The binder covers a surface of Thaumasiovibrio YfaE, a class I ribonucleotide reductase maintenance protein, that is made almost entirely of loops. One stretch is rich in cysteine and glycine and carries a phenylalanine between an aspartate and a lysine. Another runs from small polar residues into a hydrophobic patch of leucine, alanine, phenylalanine and methionine.

Target sequence: MIKIDINQGEEVVYLDTEDNLLESLAEQGIDAEAQCKDGFCGSCKCTMLEGEVEYTQSALAFVMPDEILPCICKPLTSLKLANVTYHIKSK

The starting design, a helical minibinder of 89 residues: GNLSRNEERRIIRNFRESIIDYVEYARRNGMSEEEVISMFVNEFERLAERSREKARRALRLLRRLKREDPELRRLLERLIREVERLLRQ

A model of the two together, with the target as the first chain:
């Protein structure tokens, strides 16, 4: 079971039902910031404190080794993420 | 859906910041401008191998940024030249 911890404030179970981590978070009610969704602009960029991801596309936007682009990757392990800009969807 | 004008402006601004991040990384690590260009072009090459359509879209963003940003114009001219050459191979 893969779990995504967000900013030490939210935790969601990852289900491999969407094309990428960003869309999976949205399905679980977490709307994280993104603009291009193609890895060019870096607006979805966040810090990965723990875990590993695999990229489904090449990341043209600049990322440090501890940063990820949720719009173009999927988790390989449970993740602890920091610096995520998001809001919770209303029910 | 289609992007609004505000969404396009945000994408361009964020793309600009990403280019600046390459430059700042190079500066902190004592890298030359040539090395910065190589870093970007290598990532562009990987992008183009997976999707030429997305690579062409990224090239359009580079061209638009060059027209709108005089501070990065020289770097962007070099980047554009290299990625155009790559796409012709």
């Amino acid at each position: 079971m893969i779990k995504i911890d967000i900013n030490q404030g939210e935790e969601v179970v990852y289900l491999d039902t969407e094309d990428n981590l960003l869309e999976s978070l949205a399905e679980q009610g977490i709307d994280a910031e993104a603009q291009c969704k193609d890895g060019f602009c870096g607006s979805c960029k966040c810090t990965m404190l723990e875990g590993e991801v695999e990229y489904t596309q090449s990341a043209l936007a600049f990322v440090m080794p501890d940063e990820i682009l949720p719009c173009i990757c999927k988790p390989l392990t449970s993740l602890k993420l920091a610096n995520v800009t998001y809001h919770i969807k209303s029910k | 859906g289609n992007l609004s004008r505000n969404e396009e402006r945000r994408i361009i601004r964020n793309f600009r910041e990403s280019i600046i991040d390459y430059v700042e990384y190079a500066r902190r690590n004592g890298m030359s401008e040539e090395e910065v260009i190589s870093m970007f072009v290598n990532e562009f090459e990987r992008l183009a191998e997976r999707s030429r359509e997305k690579a062409r879209r990224a090239l359009r963003l580079l061209r638009r940024l060059k027209r709108e940003d005089p501070e990065l114009r020289r770097l962007l001219e070099r980047l554009i030249r290299e990625v155009e050459r790559l796409l012709r191979q």

Binder helix 1 reaches from target Q35 to M64, helix 2 lies against target Q57 and L60, and helix 3 meets target D38 and F40. All structures and binding effects here come from computation, not measurement. Each variant is made from, and compared with, the baseline, meaning the best design so far.

Consider Y22V/R57G. On binder helix 1, Y22 hydrogen bonds to the backbone of target L60 and rests against F62, while R57 on helix 3 forms a salt bridge with target D38 and touches target F40. Predicted affinity is lowered, and the variant has no reliable bound structure. Shortening both side chains probably removes support from both target loops, but their separate effects cannot be told apart here.

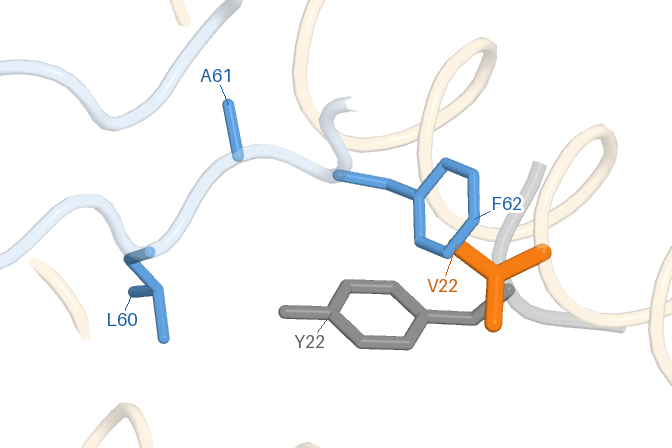
Y22V is laid onto the earlier design's pose, with the old side chain in gray, the new one in orange and target L60, A61 and F62 in blue. Throughout, dashed lines are the polar contacts of just the one model drawn; a bond that most other predictions lack is treated as absent in the text.

Y25Q replaces a helix 1 tyrosine that lies against target F62 and M64. Its computed effect on binding is unfavorable. The binder cannot be placed with confidence, so the glutamine's contacts are unknown, but a flexible polar amide is likely a poor substitute for a ring on this hydrophobic patch.

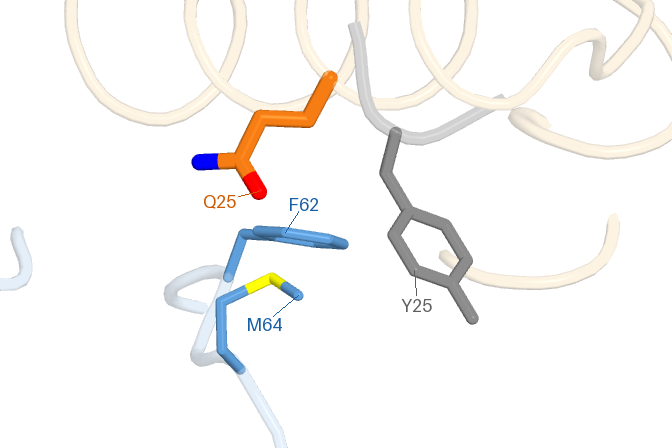
Y25Q is shown beside target F62 and M64.

F44L alters a helix 2 residue that contacts target L60. It makes predicted binding weaker, and no dependable complex emerges. Leucine keeps the position hydrophobic, which suggests that the size or flat shape of phenylalanine matters, either against the target or within the binder's own fold.

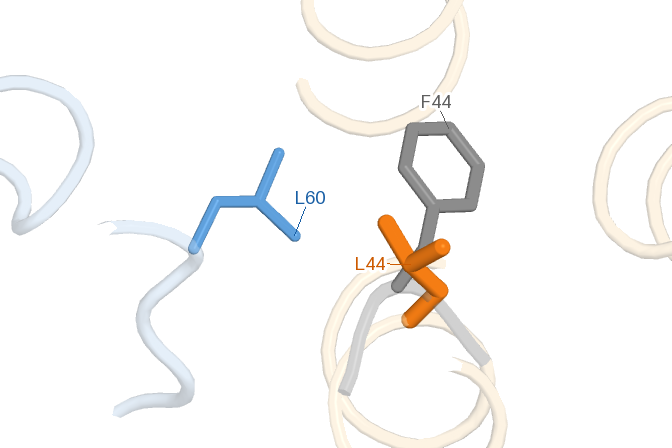
F44L is shown with target L60.

Consider E43L, at another helix 2 position touching target L60. Relative to the baseline, modelled affinity falls, and the binding geometry becomes uncertain. Although leucine against leucine sounds like a natural match, glutamate may fit better because it offers both a short hydrocarbon stem and a polar tip that can face water or the loop backbone.

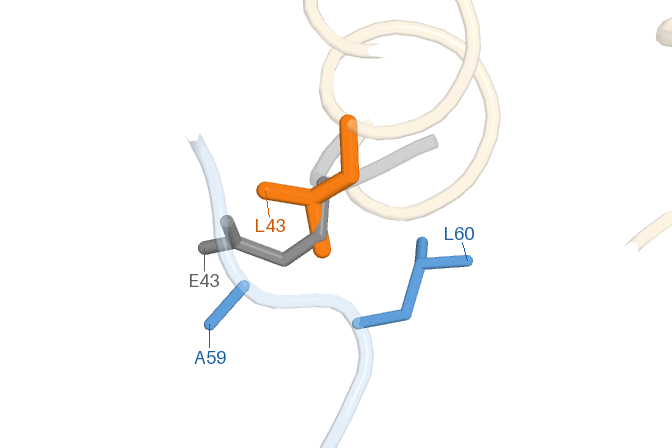
E43L appears next to target A59 and L60.

R57N changes only the helix 3 arginine that pairs with target D38 and leans on target F40. The predicted effect is unfavorable, with no well-defined complex. Asparagine, like the glycine tried earlier, has neither the charge nor the reach of arginine, and both properties plausibly count here.

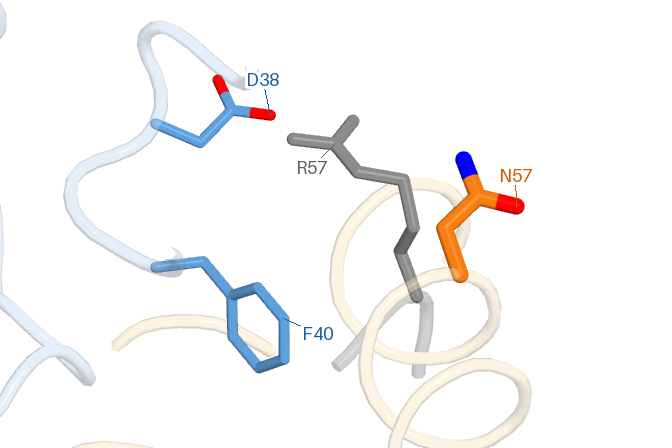
R57N is drawn with target D38 and F40.

R46H swaps a helix 2 arginine that only grazes target S58. It makes computed binding about the same, and the starting design remains the baseline. Histidine brushes that serine just as lightly, so this position seems to contribute little with either side chain.

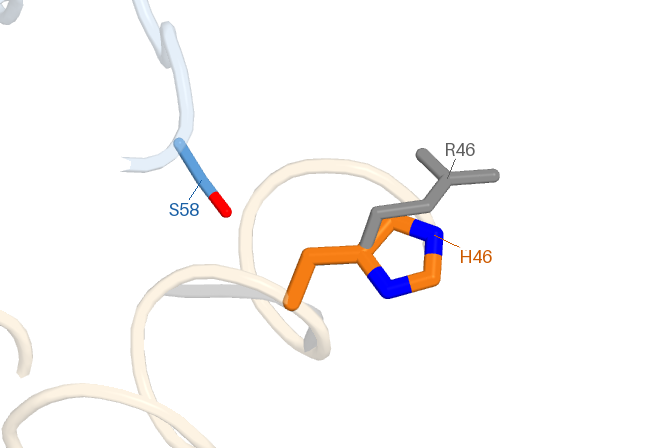
R46H is shown near target S58.

Consider Y22F, which takes the hydroxyl off the binder tyrosine that bonds to the target L60 backbone and contacts F62. Predicted affinity drops, and the binder's placement is unresolved. Since the ring is retained, the hydroxyl appears to be useful in this design, perhaps through that backbone hydrogen bond.

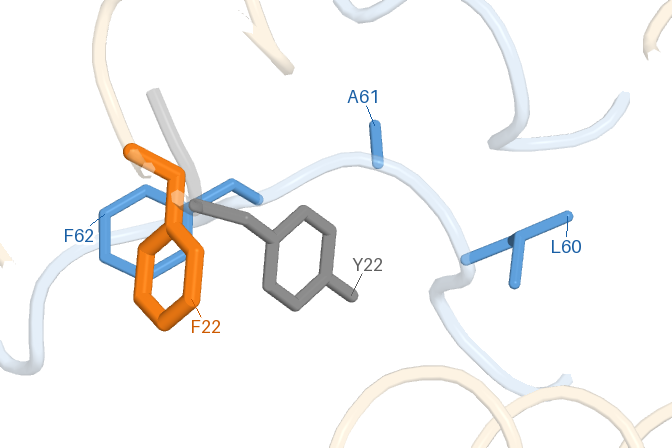
Y22F is laid onto the earlier design's pose beside target L60, A61 and F62.

L47Y replaces a helix 2 leucine that sits against target F40. Its predicted effect on binding is favorable, and it is carried into the new baseline. Y47 hydrogen bonds to target D38, lies against D38 and L60, and bonds through its own backbone to target S58. A long ring with a polar tip probably helps by spanning the two loops. Elsewhere, binder R10 gains a hydrogen bond to target Q35, and binder I11 reaches target F40 and C41. Some helix 1 contacts are lost, including the bond from Y22 to target L60, so that bond is apparently not required in every setting.

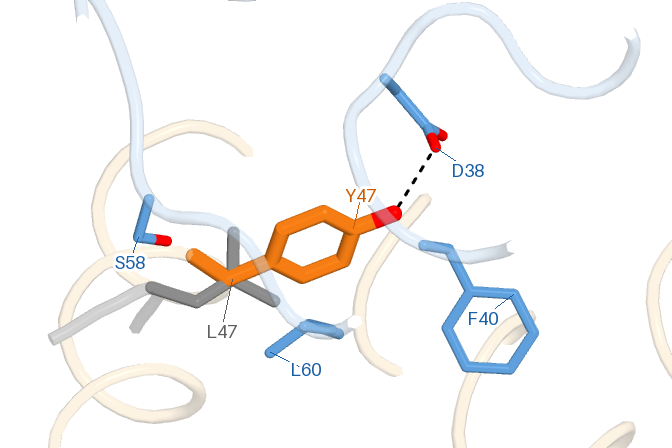
L47Y is shown among target D38, F40, S58 and L60.

F40Y adds a hydroxyl to the binder's own F40, which in this baseline touches target L60 and F62 from helix 2. The change makes modelled binding weaker. Tyrosine keeps those contacts and adds a hydrogen bond to the target L60 backbone, but binder E43 loses its bonds to target S58 and A59, and binder L62 parts from target F40. Making room for the hydroxyl may cost more than the new bond returns.

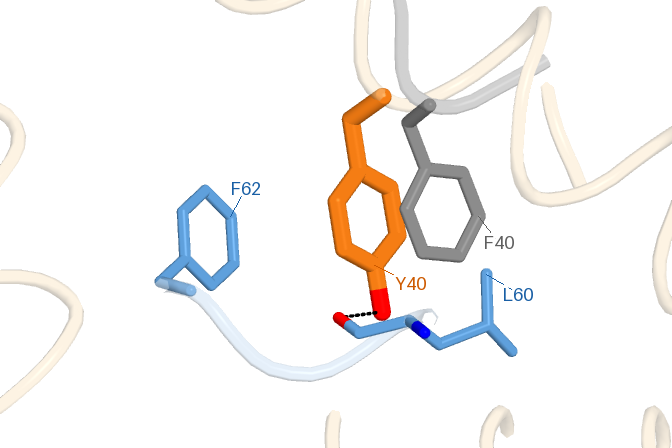
Binder F40Y appears with target L60 and F62.

Consider L61V, at a helix 3 leucine in contact with target F40. Computed affinity is lowered. Valine still touches the ring, but the neighboring binder residue L62 no longer does. A shorter, beta-branched side chain probably covers the phenylalanine less well, and it is also less suited to a helix.

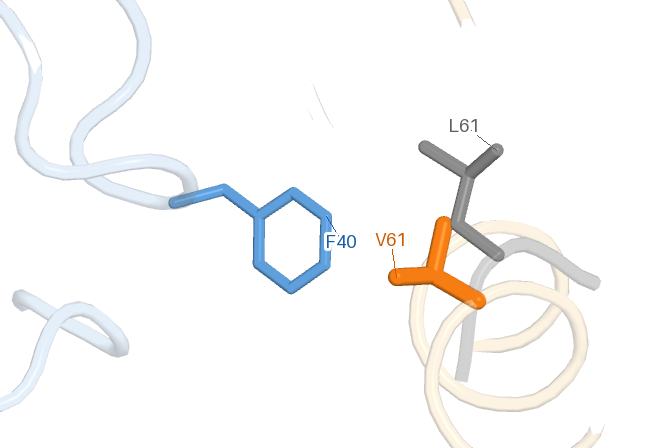
L61V is drawn against target F40.

F15L/L62F changes two binder residues that touch target F40. F15, on helix 1, also contacts target A61 and F62 and shares a backbone hydrogen bond with target C41, while L62 sits on helix 3. The pair's predicted effect is unfavorable. The new phenylalanine still meets target F40, but L15 only skims target F40 and C41, and binder N14 and S18 switch to hydrogen bonds with target S43 and K45. Loss of the ring at position 15 is a likely cause, though neither change is tested alone.

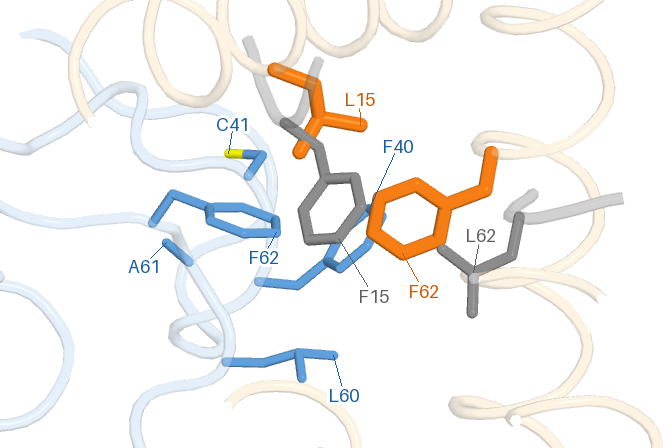
F15L/L62F is shown with target F40, C41, L60, A61 and F62.

I19R replaces a helix 1 isoleucine lying against target F62. It makes predicted binding much weaker, and no trustworthy bound arrangement is found. A long, charged side chain is presumably hard to accommodate in this nonpolar spot, and it may disturb the binder's own packing too.

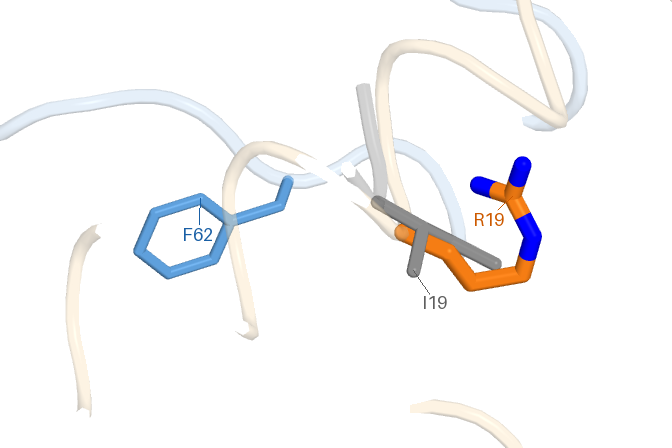
I19R appears beside target F62.

Consider F15Y/R46T. Binder F15 contacts target F40, C41, A61 and F62, whereas R46 hardly reaches target S58. Modelled affinity goes down. Y15 keeps the ring contacts but hydrogen bonds to the backbone of target L60 in place of C41, and T46 settles against target S58. Binder N14 and S18 gain hydrogen bonds, while R10 and I11 let go of target Q35 and C36, respectively. The hydroxyl may shift helix 1, but the threonine could also be responsible.

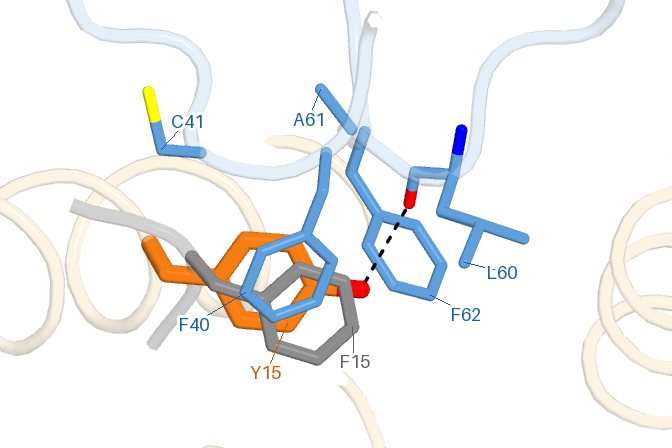
F15Y is drawn among target F40, C41, L60, A61 and F62.

E7Q/S18N alters helix 1, where E7 has no consistent target contact and S18 touches target F62 and bonds to its backbone. The computed effect on binding is favorable, and both changes enter the baseline. N18 gives up that bond, hydrogen bonds instead to target K45 and the C41 backbone, and rests against K45 and F62. Q7 only brushes target Q35. The contacts point to position 18 as the likelier source of the gain, although removing the charge at position 7 may contribute.

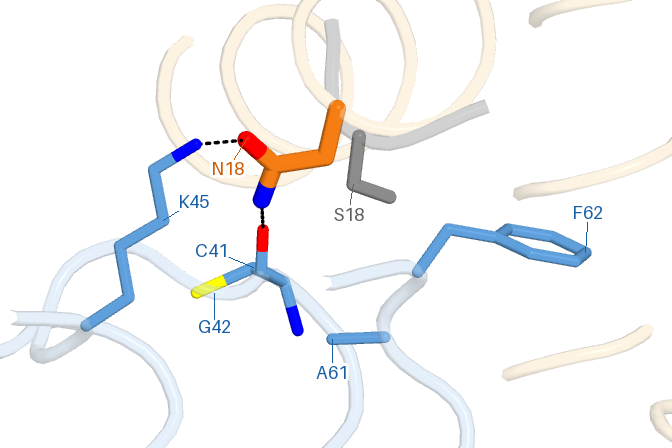
S18N is shown with target C41, G42, K45, A61 and F62.

Y22D/E43N replaces binder Y22, now against target F62 and V63, and binder E43, now hydrogen bonded to target S58. Together they make predicted binding far weaker, leaving no credible pose to inspect. Aspartate would put a charge where a ring covered hydrophobic residues, a plausible penalty. Both positions have already proved sensitive on their own, however, so the loss cannot be assigned to one.

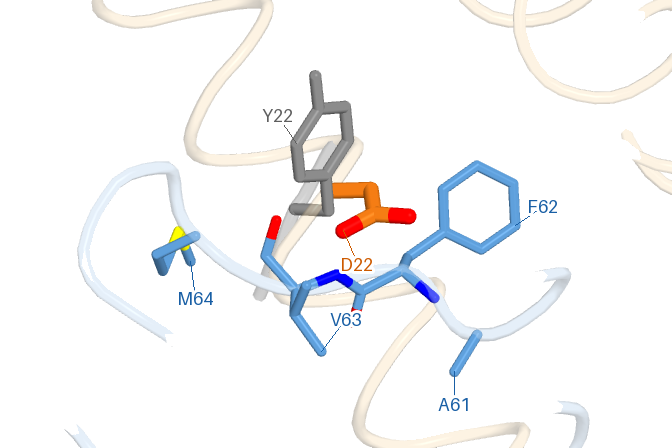
Y22D is laid onto the earlier design's pose near target A61, F62, V63 and M64.

Consider N18Q, which adds a methylene to the binder amide that bonds to target K45 and the C41 backbone. Predicted affinity is raised by a large margin, and the variant becomes the baseline. Q18 keeps the bond to K45, regains the one that serine made to the target F62 backbone, and fits against target C41, G42 and A61. The added reach seems to let it engage both loops more fully. Nearby, binder Y22 recovers its bond to the target L60 backbone and D21 again touches target F62, while binder F15 meets target L60 and loses its backbone bond to C41.

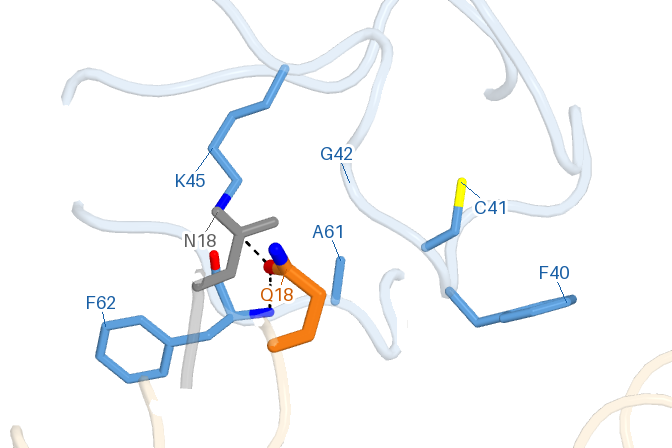
N18Q appears among target F40, C41, G42, K45, A61 and F62.

The best design overall carries E7Q/S18Q/L47Y relative to the start. It is predicted to bind far better than the starting design, and its interface is modelled with confidence.

Final sequence: GNLSRNQERRIIRNFREQIIDYVEYARRNGMSEEEVISMFVNEFERYAERSREKARRALRLLRRLKREDPELRRLLERLIREVERLLRQ

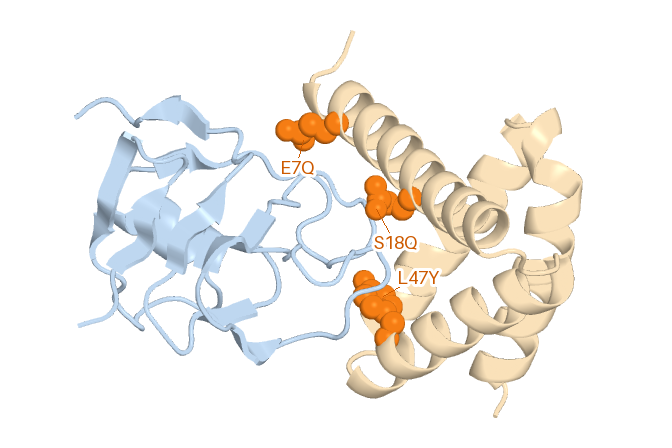
The whole final complex is shown with the target in pale blue, the binder in pale orange and the side chains that differ from the start as orange spheres.

The predictions favor a binder that covers target F40, L60 and F62 with well-fitted hydrophobic side chains. On the binder, that means phenylalanines at 15, 40 and 44 around target L60, with I11, F15 and L61 against target F40. It also means tyrosines at 22 and 25 and a nonpolar residue at 19 near target F62.

Around this patch, they favor polar groups with enough reach to meet the target's charges and exposed loop backbone. Binder Q18 links target K45 to the F62 backbone, Y47 spans target D38 and L60, and R57 supplies a positive partner for target D38. Binder position 43 does best as glutamate among the residues tried, while 46 accepts histidine as readily as arginine.

The predictions argue against shrinking the hydrophobic contacts, or replacing those beside target F62 with charged or amide side chains. They also give no general reward for an extra hydroxyl: the variants with tyrosine at binder 15 or 40 gain a bond to the target backbone, yet lose contacts elsewhere and are expected to bind more weakly.